# A minibinder against a Pichia GSKIP domain protein

The target was a GSKIP domain-containing protein from Pichia, possibly a single domain of a larger chain. Its site was mostly helical, with aromatic and leucine side chains interspersed with charged ones.

Target sequence: MSEVFCLKEYQFIVDNYTKLKYLEPLITKIELVKSDHSSSHLKVTWIEQVSERVFVDHEGWYVNPSEKYPTFEALAMKRSGGYHVKWGEALTERLNELDQLESD

Starting binder, 94 residues: SKRTSSEIVRDIVRVALGEGPYEEDAAEIEEGIDELAEIPVAKNLARKLRNSLNFYKKEAKKLPKAFHPRILVQFARDVLDILQEVIDEMRAAQ

This is the structural model for those sequences.
């Protein structure tokens, strides 16, 4: 897979997670790391405060190349239990508030 | 029987996260947005969700088909922000 394609994929994830205006962080930090000597990657700091190098290729997203996932989000749910929990809590809280406001 | 805005949105998110065939899931989400738009108080929410889905559909055309399912997952994540934005707008109108 070309370096240009991979960089576009990484940048898309960075942009998607940094444009959120009202969502509490599901991920503490995502940085694109461009390297002259090795494959570029994302440096992802999970809410557990653990940082990992995340890669993408034509088979998917991974930290460990023997265990690839079809989406960045599927990888995130596997690598960060807090990601899954916070996502669900955030959805429920917002839907409960919507119900309340629509009932008024 | 008719569904509430919350039931429709929860179902839209479920479909977006389901990792099924992109074209079928996107069409199902569009149907949910259309249903949401029939609820007068939810028209603004439906509009924002449709705009977001349309943005992600355009982004999907720039990617190989193997990556299309992630577009709907990204959309689902944006739904949380859109919900909060709509909630804030409704509070300000009160």
């Amino acid at each position: 897979m070309s370096e240009v394609f991979c960089l576009k994929e990484y940048q898309f994830i960075v942009d998607n997670y940094t444009k959120l205006k009202y969502l509490e962080p599901l991920i503490t930090k995502i940085e694109l790391v461009k390297s002259d000597h090795s494959s570029s990657h994302l440096k992802v700091t999970w809410i557990e405060q653990v940082s990992e190098r995340v890669f993408v290729d034509h088979e998917g997203w991974y930290v460990n190349p023997s265990e690839k996932y079809p989406t960045f989000e599927a990888l995130a749910m596997k690598r960060s239990g807090g990601y899954h929990v916070k996502w669900g809590e955030a959805l429920t809280e917002r839907l409960n508030e919507l119900d309340q406001l629509e009932s008024d | 029987s008719k569904r509430t805005s919350s039931e429709i949105v929860r179902d839209i998110v479920r479909v977006a996260l389901g990792e099924g065939p992109y074209e079928e899931d996107a069409a199902e989400i569009e149907e949910g947005i259309d249903e949401l738009a029939e609820i007068p108080v939810a028209k603004n929410l439906a509009r924002k969700l449709r705009n977001s889905l349309n943005f992600y559909k355009k982004e999907a055309k720039k990617l190989p088909k193997a990556f299309h399912p992630r577009i709907l997952v990204q959309f689902a994540r944006d739904v949380l922000d859109i919900l909060q934005e709509v909630i804030d707008e409704m509070r300000a109108a009160q």

The binder's helix 4 ran across the site from target Glu9 and Phe12, past Trp87, to Leu101, while helix 1 lay against target Trp87, Leu91 and Leu95. Each variant was built on the best design so far, called the reference, and compared with it. All structures and outcomes were predicted by computation, and none was checked by experiment.

## Along helix 4

Changing binder proline 69 to asparagine left predicted binding unchanged. The proline had only grazed target Thr71, and the asparagine found no lasting partner. Some contacts with target Phe12 and Asn16 disappeared at no evident cost, and the starting design remained the reference.

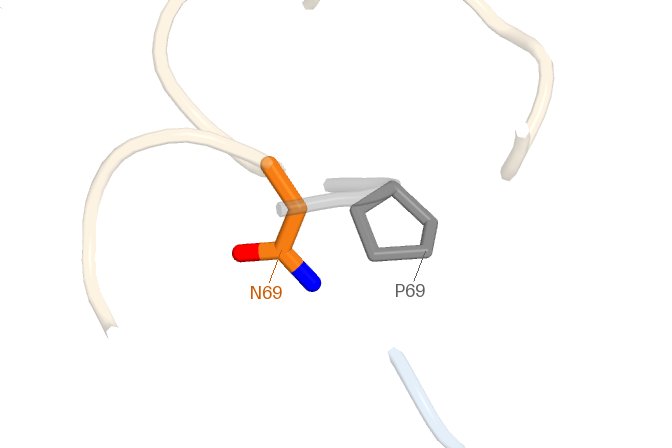
Proline 69 to asparagine, old side chain in gray and new in orange, with no target residue (blue in other close-ups) near enough to draw. Dashes in these pictures mark polar contacts in a single prediction; the discussion ignores those that don't recur across predictions.

Valine 73 to tyrosine, together with glutamine 84 to tryptophan, was predicted to be harmless. Tyr73 met target Glu73 as the valine had, while Trp84 kept target Tyr22 and added Arg94. The extra aromatic surface brought no net benefit, and neither change was kept.

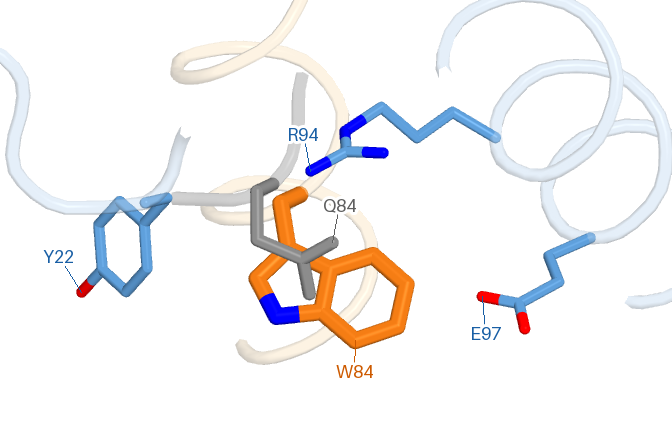
Glutamine 84 to tryptophan, with target Tyr22, Arg94 and Glu97.

Leucine 83 to asparagine with glutamate 85 to tryptophan greatly reduced predicted binding. Leu83 had rested against target Arg94 and Leu95, and Glu85 against Tyr22. The variant could not be placed reliably on the target, so its contacts were unknown. Putting an amide in a leucine's greasy seat was a plausible cause, but the tryptophan may have contributed. Both were discarded.

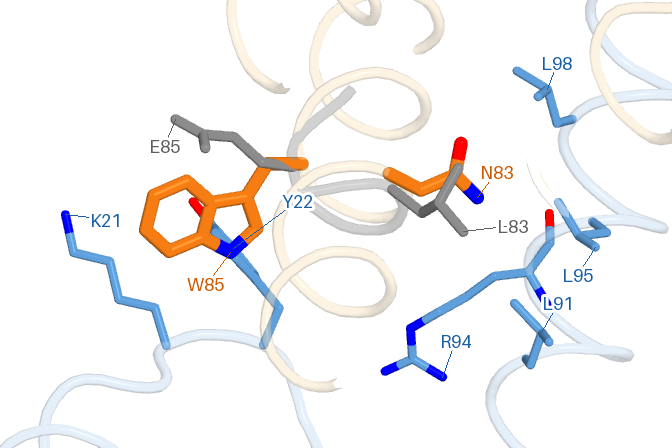
Leucine 83 to asparagine and glutamate 85 to tryptophan, overlaid on the reference pose near target Tyr22, Arg94 and Leu95.

## Helices 1 and 3

With serine 6 changed to methionine and arginine 10 to histidine, predicted binding stayed level. Met6 gave up the serine's hydrogen bonds to target Asp99 and the Leu95 backbone but touched both residues, and His10 took over the arginine's contact with Leu95. Packing may have compensated for the lost bonds. The reference stood.

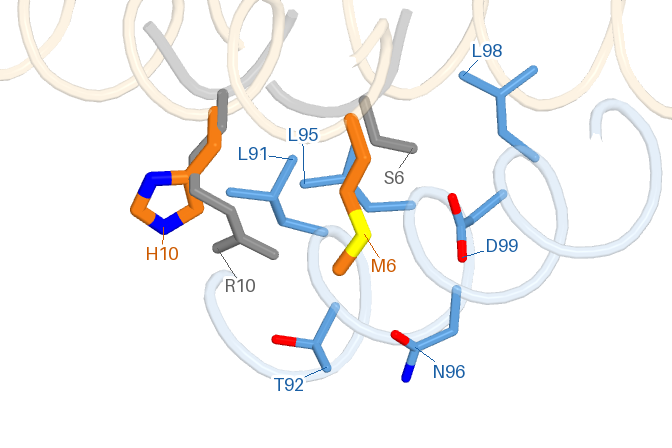
Serine 6 to methionine and arginine 10 to histidine, facing target Thr92, Leu95 and Asp99.

Glutamate 59 to aspartate was predicted to be neutral and was not retained. This helix 3 position went from having no persistent contact to brushing target Phe12, probably too marginal an interaction to matter.

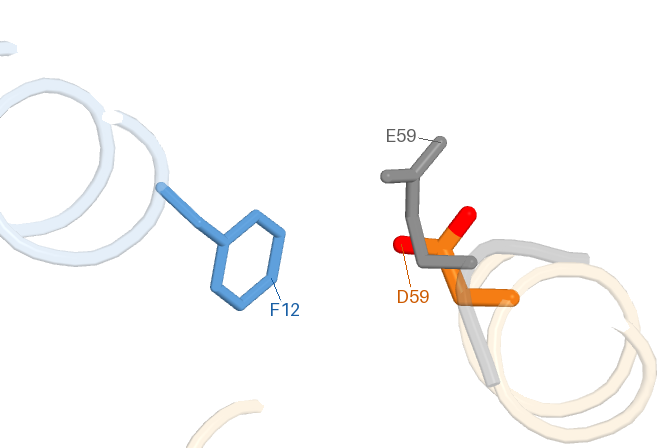
Glutamate 59 to aspartate, beside target Phe12.

## Helix 4 and the nearby loops

Valine 73 to alanine improved predicted binding. The valine had touched target Glu73, whereas the alanine met both Glu73 and Thr71. Binder Glu19 also reached target Pro70, and binder Arg70 settled against its salt-bridge partner Glu9, although some contacts with target Phe12, Asn16 and Leu20 were lost. A small side chain may have allowed closer seating, though the earlier tolerance of tyrosine argued against a simple size rule. This variant became the reference.

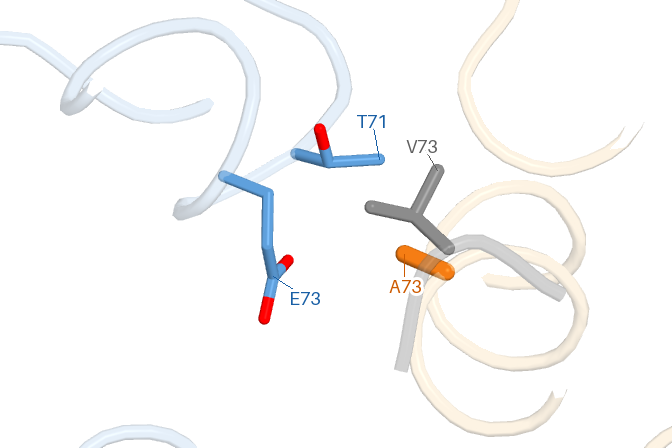
Valine 73 to alanine, against target Thr71 and Glu73.

Aspartate 81 to threonine was predicted to be harmful. The aspartate had leaned on target Tyr22, which the threonine hardly reached. Further along, the binder lost packing against target Glu9, Phe12 and Glu73, despite a new hydrogen bond from Gln84 to target Arg94. Threonine's branched side chain suits helices poorly and may have shifted this one, so Asp81 stayed.

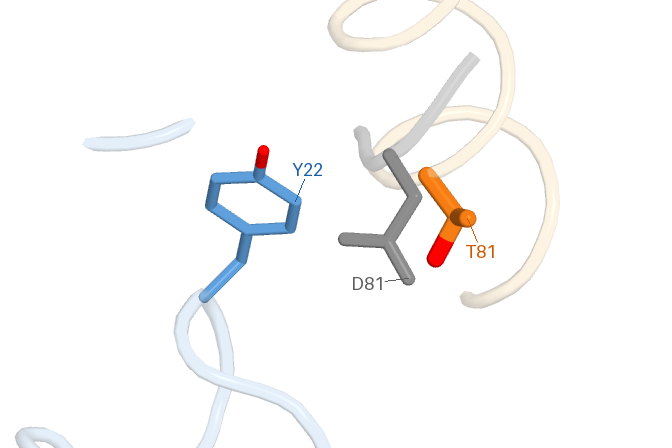
Aspartate 81 to threonine, next to target Tyr22.

Two loop changes, glutamate 19 to aspartate and phenylalanine 67 to alanine, together made no real difference to predicted binding. The shorter side chains only skimmed their former target partners, Pro70 for residue 19 and Phe5 and Glu9 for residue 67. That suggested these contacts bore little load. Neither change was adopted.

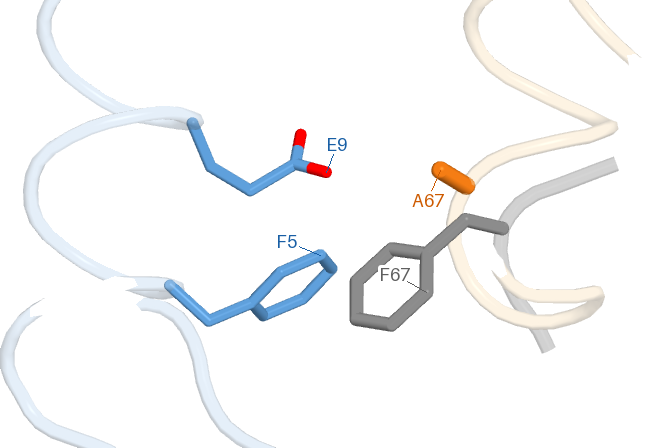
Phenylalanine 67 to alanine, with target Phe5 and Glu9.

Combining proline 69 to asparagine with arginine 77 to phenylalanine greatly improved predicted binding. Arg77 had touched target Tyr17, hydrogen-bonded to Asn16 and formed a salt bridge with Glu73. Phe77 instead nestled among target Tyr17, Leu20, Leu26, Glu73 and Trp87, a largely hydrophobic pocket well suited to an uncharged ring.

Asn69 touched target Pro70, as the proline had in the reference, and binder Glu19 gained target Tyr69. Since Asn69 alone had been neutral in the starting design, the phenylalanine was the likelier source of the gain, though it was never introduced separately. Both changes entered the reference.

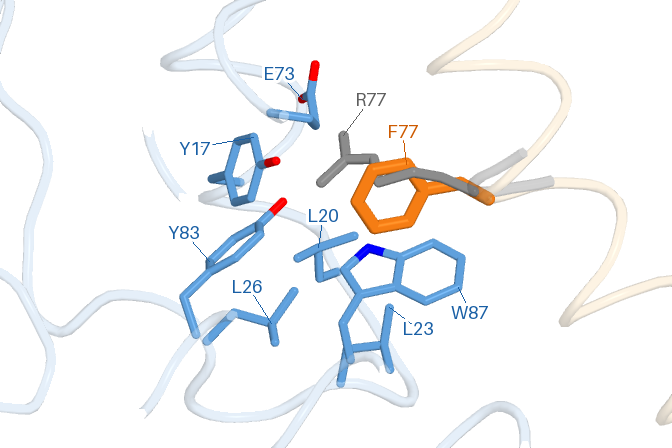
Arginine 77 to phenylalanine, among target Tyr17, Leu20, Leu26, Glu73 and Trp87.

Isoleucine 71 to alanine was predicted to be helpful and was carried forward. Neither the reference's isoleucine nor the alanine held a stable contact with the target, and binder Asp81 lost its contact with target Tyr22. The contacts did not explain this gain.

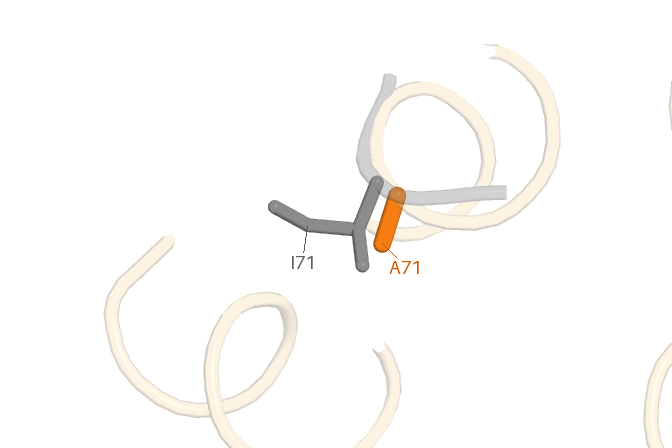
Isoleucine 71 to alanine, with no target residue close enough to show.

When glycine 18 was changed to serine and phenylalanine 77 to asparagine, predicted binding was sharply reduced. Asn77 hydrogen-bonded to target Tyr17 and Trp87 but gave up the ring's packing, including that with Leu20, Leu23 and Leu26. Polar bonds were probably a poor substitute for filling the pocket. Residue 18 had no lasting target contact in either form, yet the serine could have disturbed its loop, since neighboring Glu19 lost target Tyr69 and Ala74. The pair was rejected.

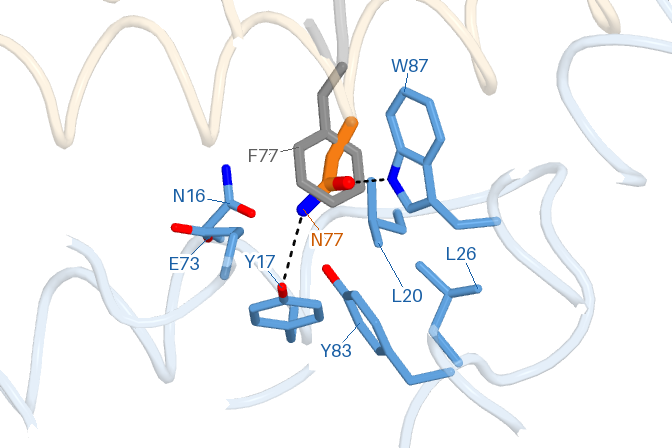
Phenylalanine 77 to asparagine, surrounded by target Tyr17, Leu20, Leu26 and Trp87.

Glutamine 84 to tyrosine left predicted binding where it was. The glutamine had been just within reach of target Arg94, and the tyrosine lay against both Arg94 and Tyr22. As with tryptophan earlier, a ring here added contact without an evident advantage, and it was not kept.

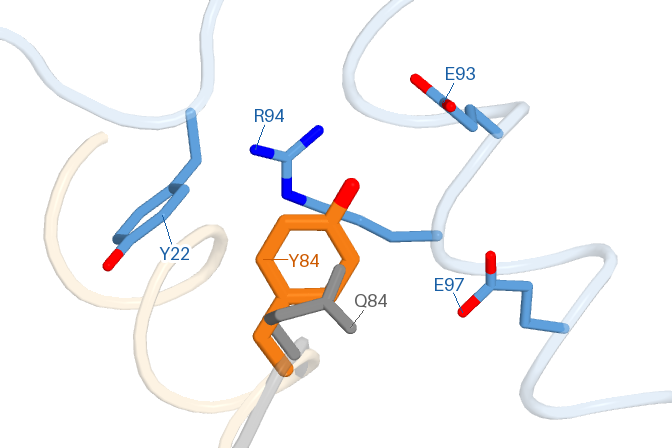
Glutamine 84 to tyrosine, near target Tyr22 and Arg94.

Glutamate 19 to glutamine was harmless in the prediction. The amide preserved the acid's contacts with target Tyr69, Pro70 and Ala74, suggesting that this loop position did not need a charge. The reference kept its glutamate.

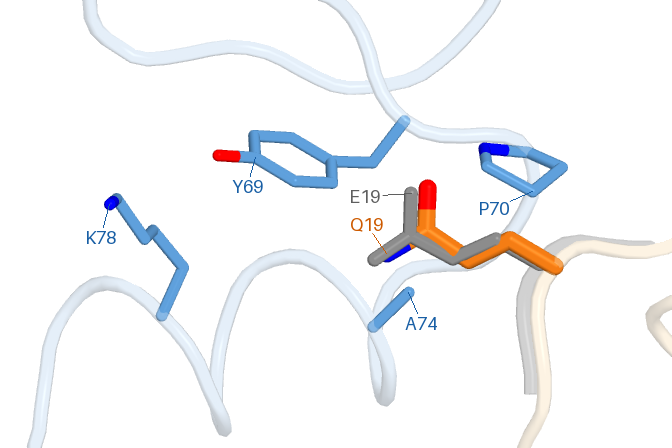
Glutamate 19 to glutamine, alongside target Tyr69, Pro70 and Ala74.

## Facing the target's C-terminal helix

Predicted binding was unchanged by leucine 17 to glutamine. Both side chains lay against target Trp87 from helix 1, and the glutamine's methylene groups may have supplied enough nonpolar surface. The change was set aside.

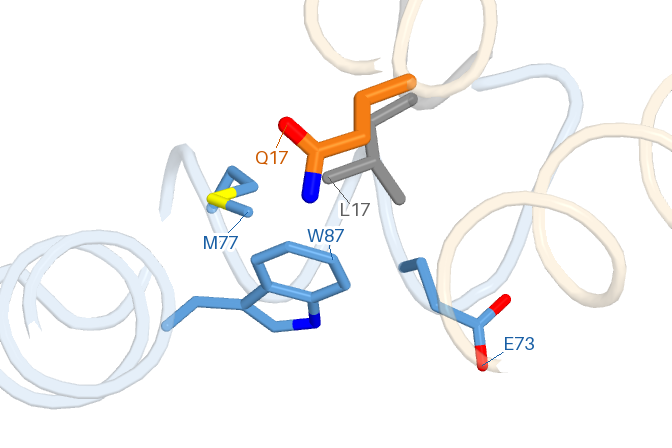
Leucine 17 to glutamine, with target Glu73, Met77 and Trp87.

Leucine 45 to isoleucine, paired with isoleucine 87 to leucine, had no appreciable effect on predicted binding. Ile45 on helix 3 made fuller contact with target Leu98, while Leu87 on helix 4 kept target Arg94 and Glu97 and traded Leu101 for Leu98. Binder Ser5 and Ser6 each lost a hydrogen bond, and Gln84 gained one. These shifts appeared to balance, leaving the reference in place.

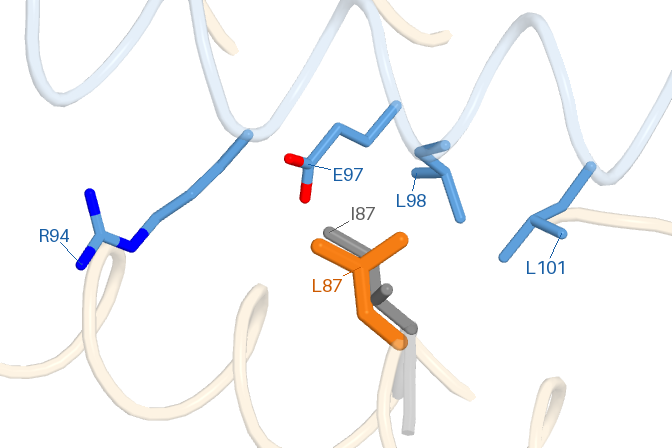
Isoleucine 87 to leucine, facing target Arg94, Glu97, Leu98 and Leu101.

Leucine 83 to phenylalanine reduced predicted binding. The ring retained the leucine's contacts with target Arg94 and Leu95 and added Leu91 and Leu98. However, binder Ser6 lost its hydrogen bond to the target Leu95 backbone, and binder Ile87 came away from Arg94. The larger side chain may have crowded an already fitted surface, and leucine was retained.

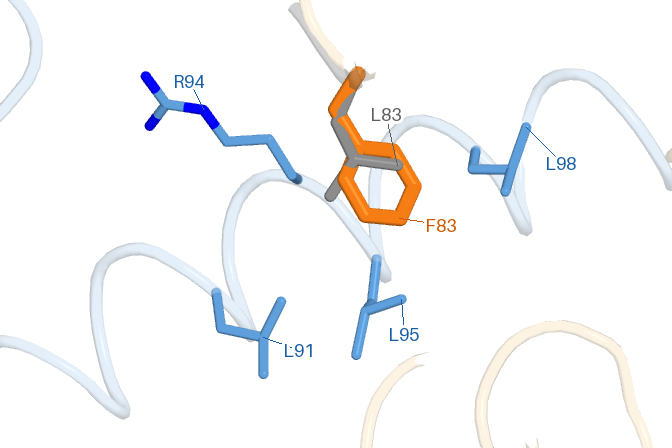
Leucine 83 to phenylalanine, against target Leu91, Arg94, Leu95 and Leu98.

Serine 6 to valine was predicted to be harmless but was not taken up. Like methionine before it, valine touched target Leu95 and Asp99 without the serine's hydrogen bonds, again suggesting that those bonds were replaceable.

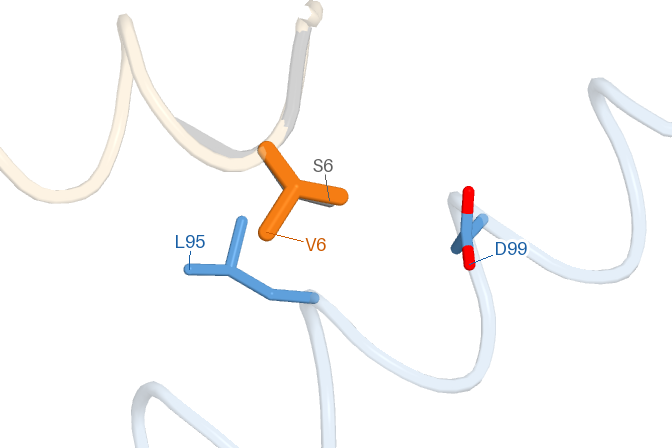
Serine 6 to valine, beside target Leu95 and Asp99.

Changing arginine 91 to glutamate left predicted binding about the same. A salt bridge with target Glu97 gave way to two neighboring negative charges, while contact with target Leu101 persisted. Solvent may have screened the charges this near the binder's end. Arg91 remained.

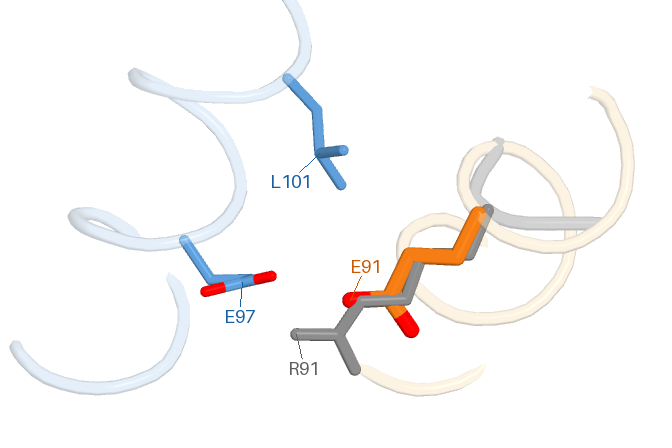
Arginine 91 to glutamate, with target Glu97 and Leu101.

## The interface as a whole

The best design carried proline 69 to asparagine, isoleucine 71 to alanine, valine 73 to alanine and arginine 77 to phenylalanine, all on helix 4. Its predicted binding was greatly improved over the start, and its interface was modelled with confidence.

Final binder: SKRTSSEIVRDIVRVALGEGPYEEDAAEIEEGIDELAEIPVAKNLARKLRNSLNFYKKEAKKLPKAFHNRALAQFAFDVLDILQEVIDEMRAAQ

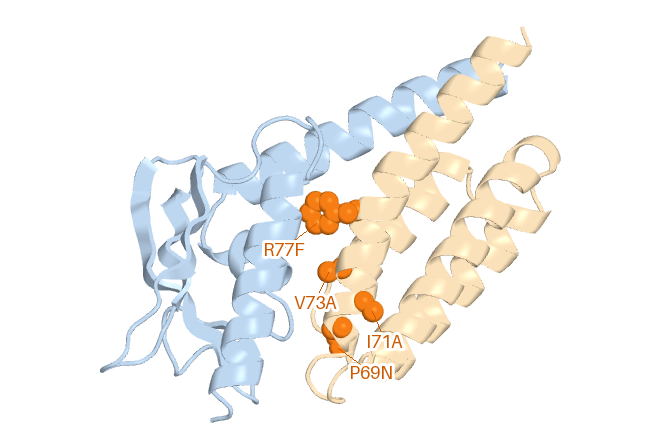
The final complex, with the target pale blue, the binder pale orange and side chains that differ from the start as orange spheres.

Above all, the predictions favored phenylalanine at binder position 77, filling the pocket formed by target Tyr17, Leu20, Leu23, Leu26 and Trp87. They also favored alanine at 73 and, for unclear reasons, at 71, along with leucine at 83 and aspartate over threonine at 81. Binder Val9, Val13, Ala76 and Leu80 covered the hydrophobic stretch of target Trp87, Leu91 and Leu95, although no variant probed them.

Binder positions 6, 10, 17, 19, 67, 84 and 91 tolerated the changes tried, so individual hydrogen bonds, charges and extra rings there seemed to count for little. The predictions argued against a polar side chain at 77 and a bulky ring at 83, and less certainly against a polar residue at 83. They favored a closely seated helix 4 whose nonpolar side chains matched the space the target offered.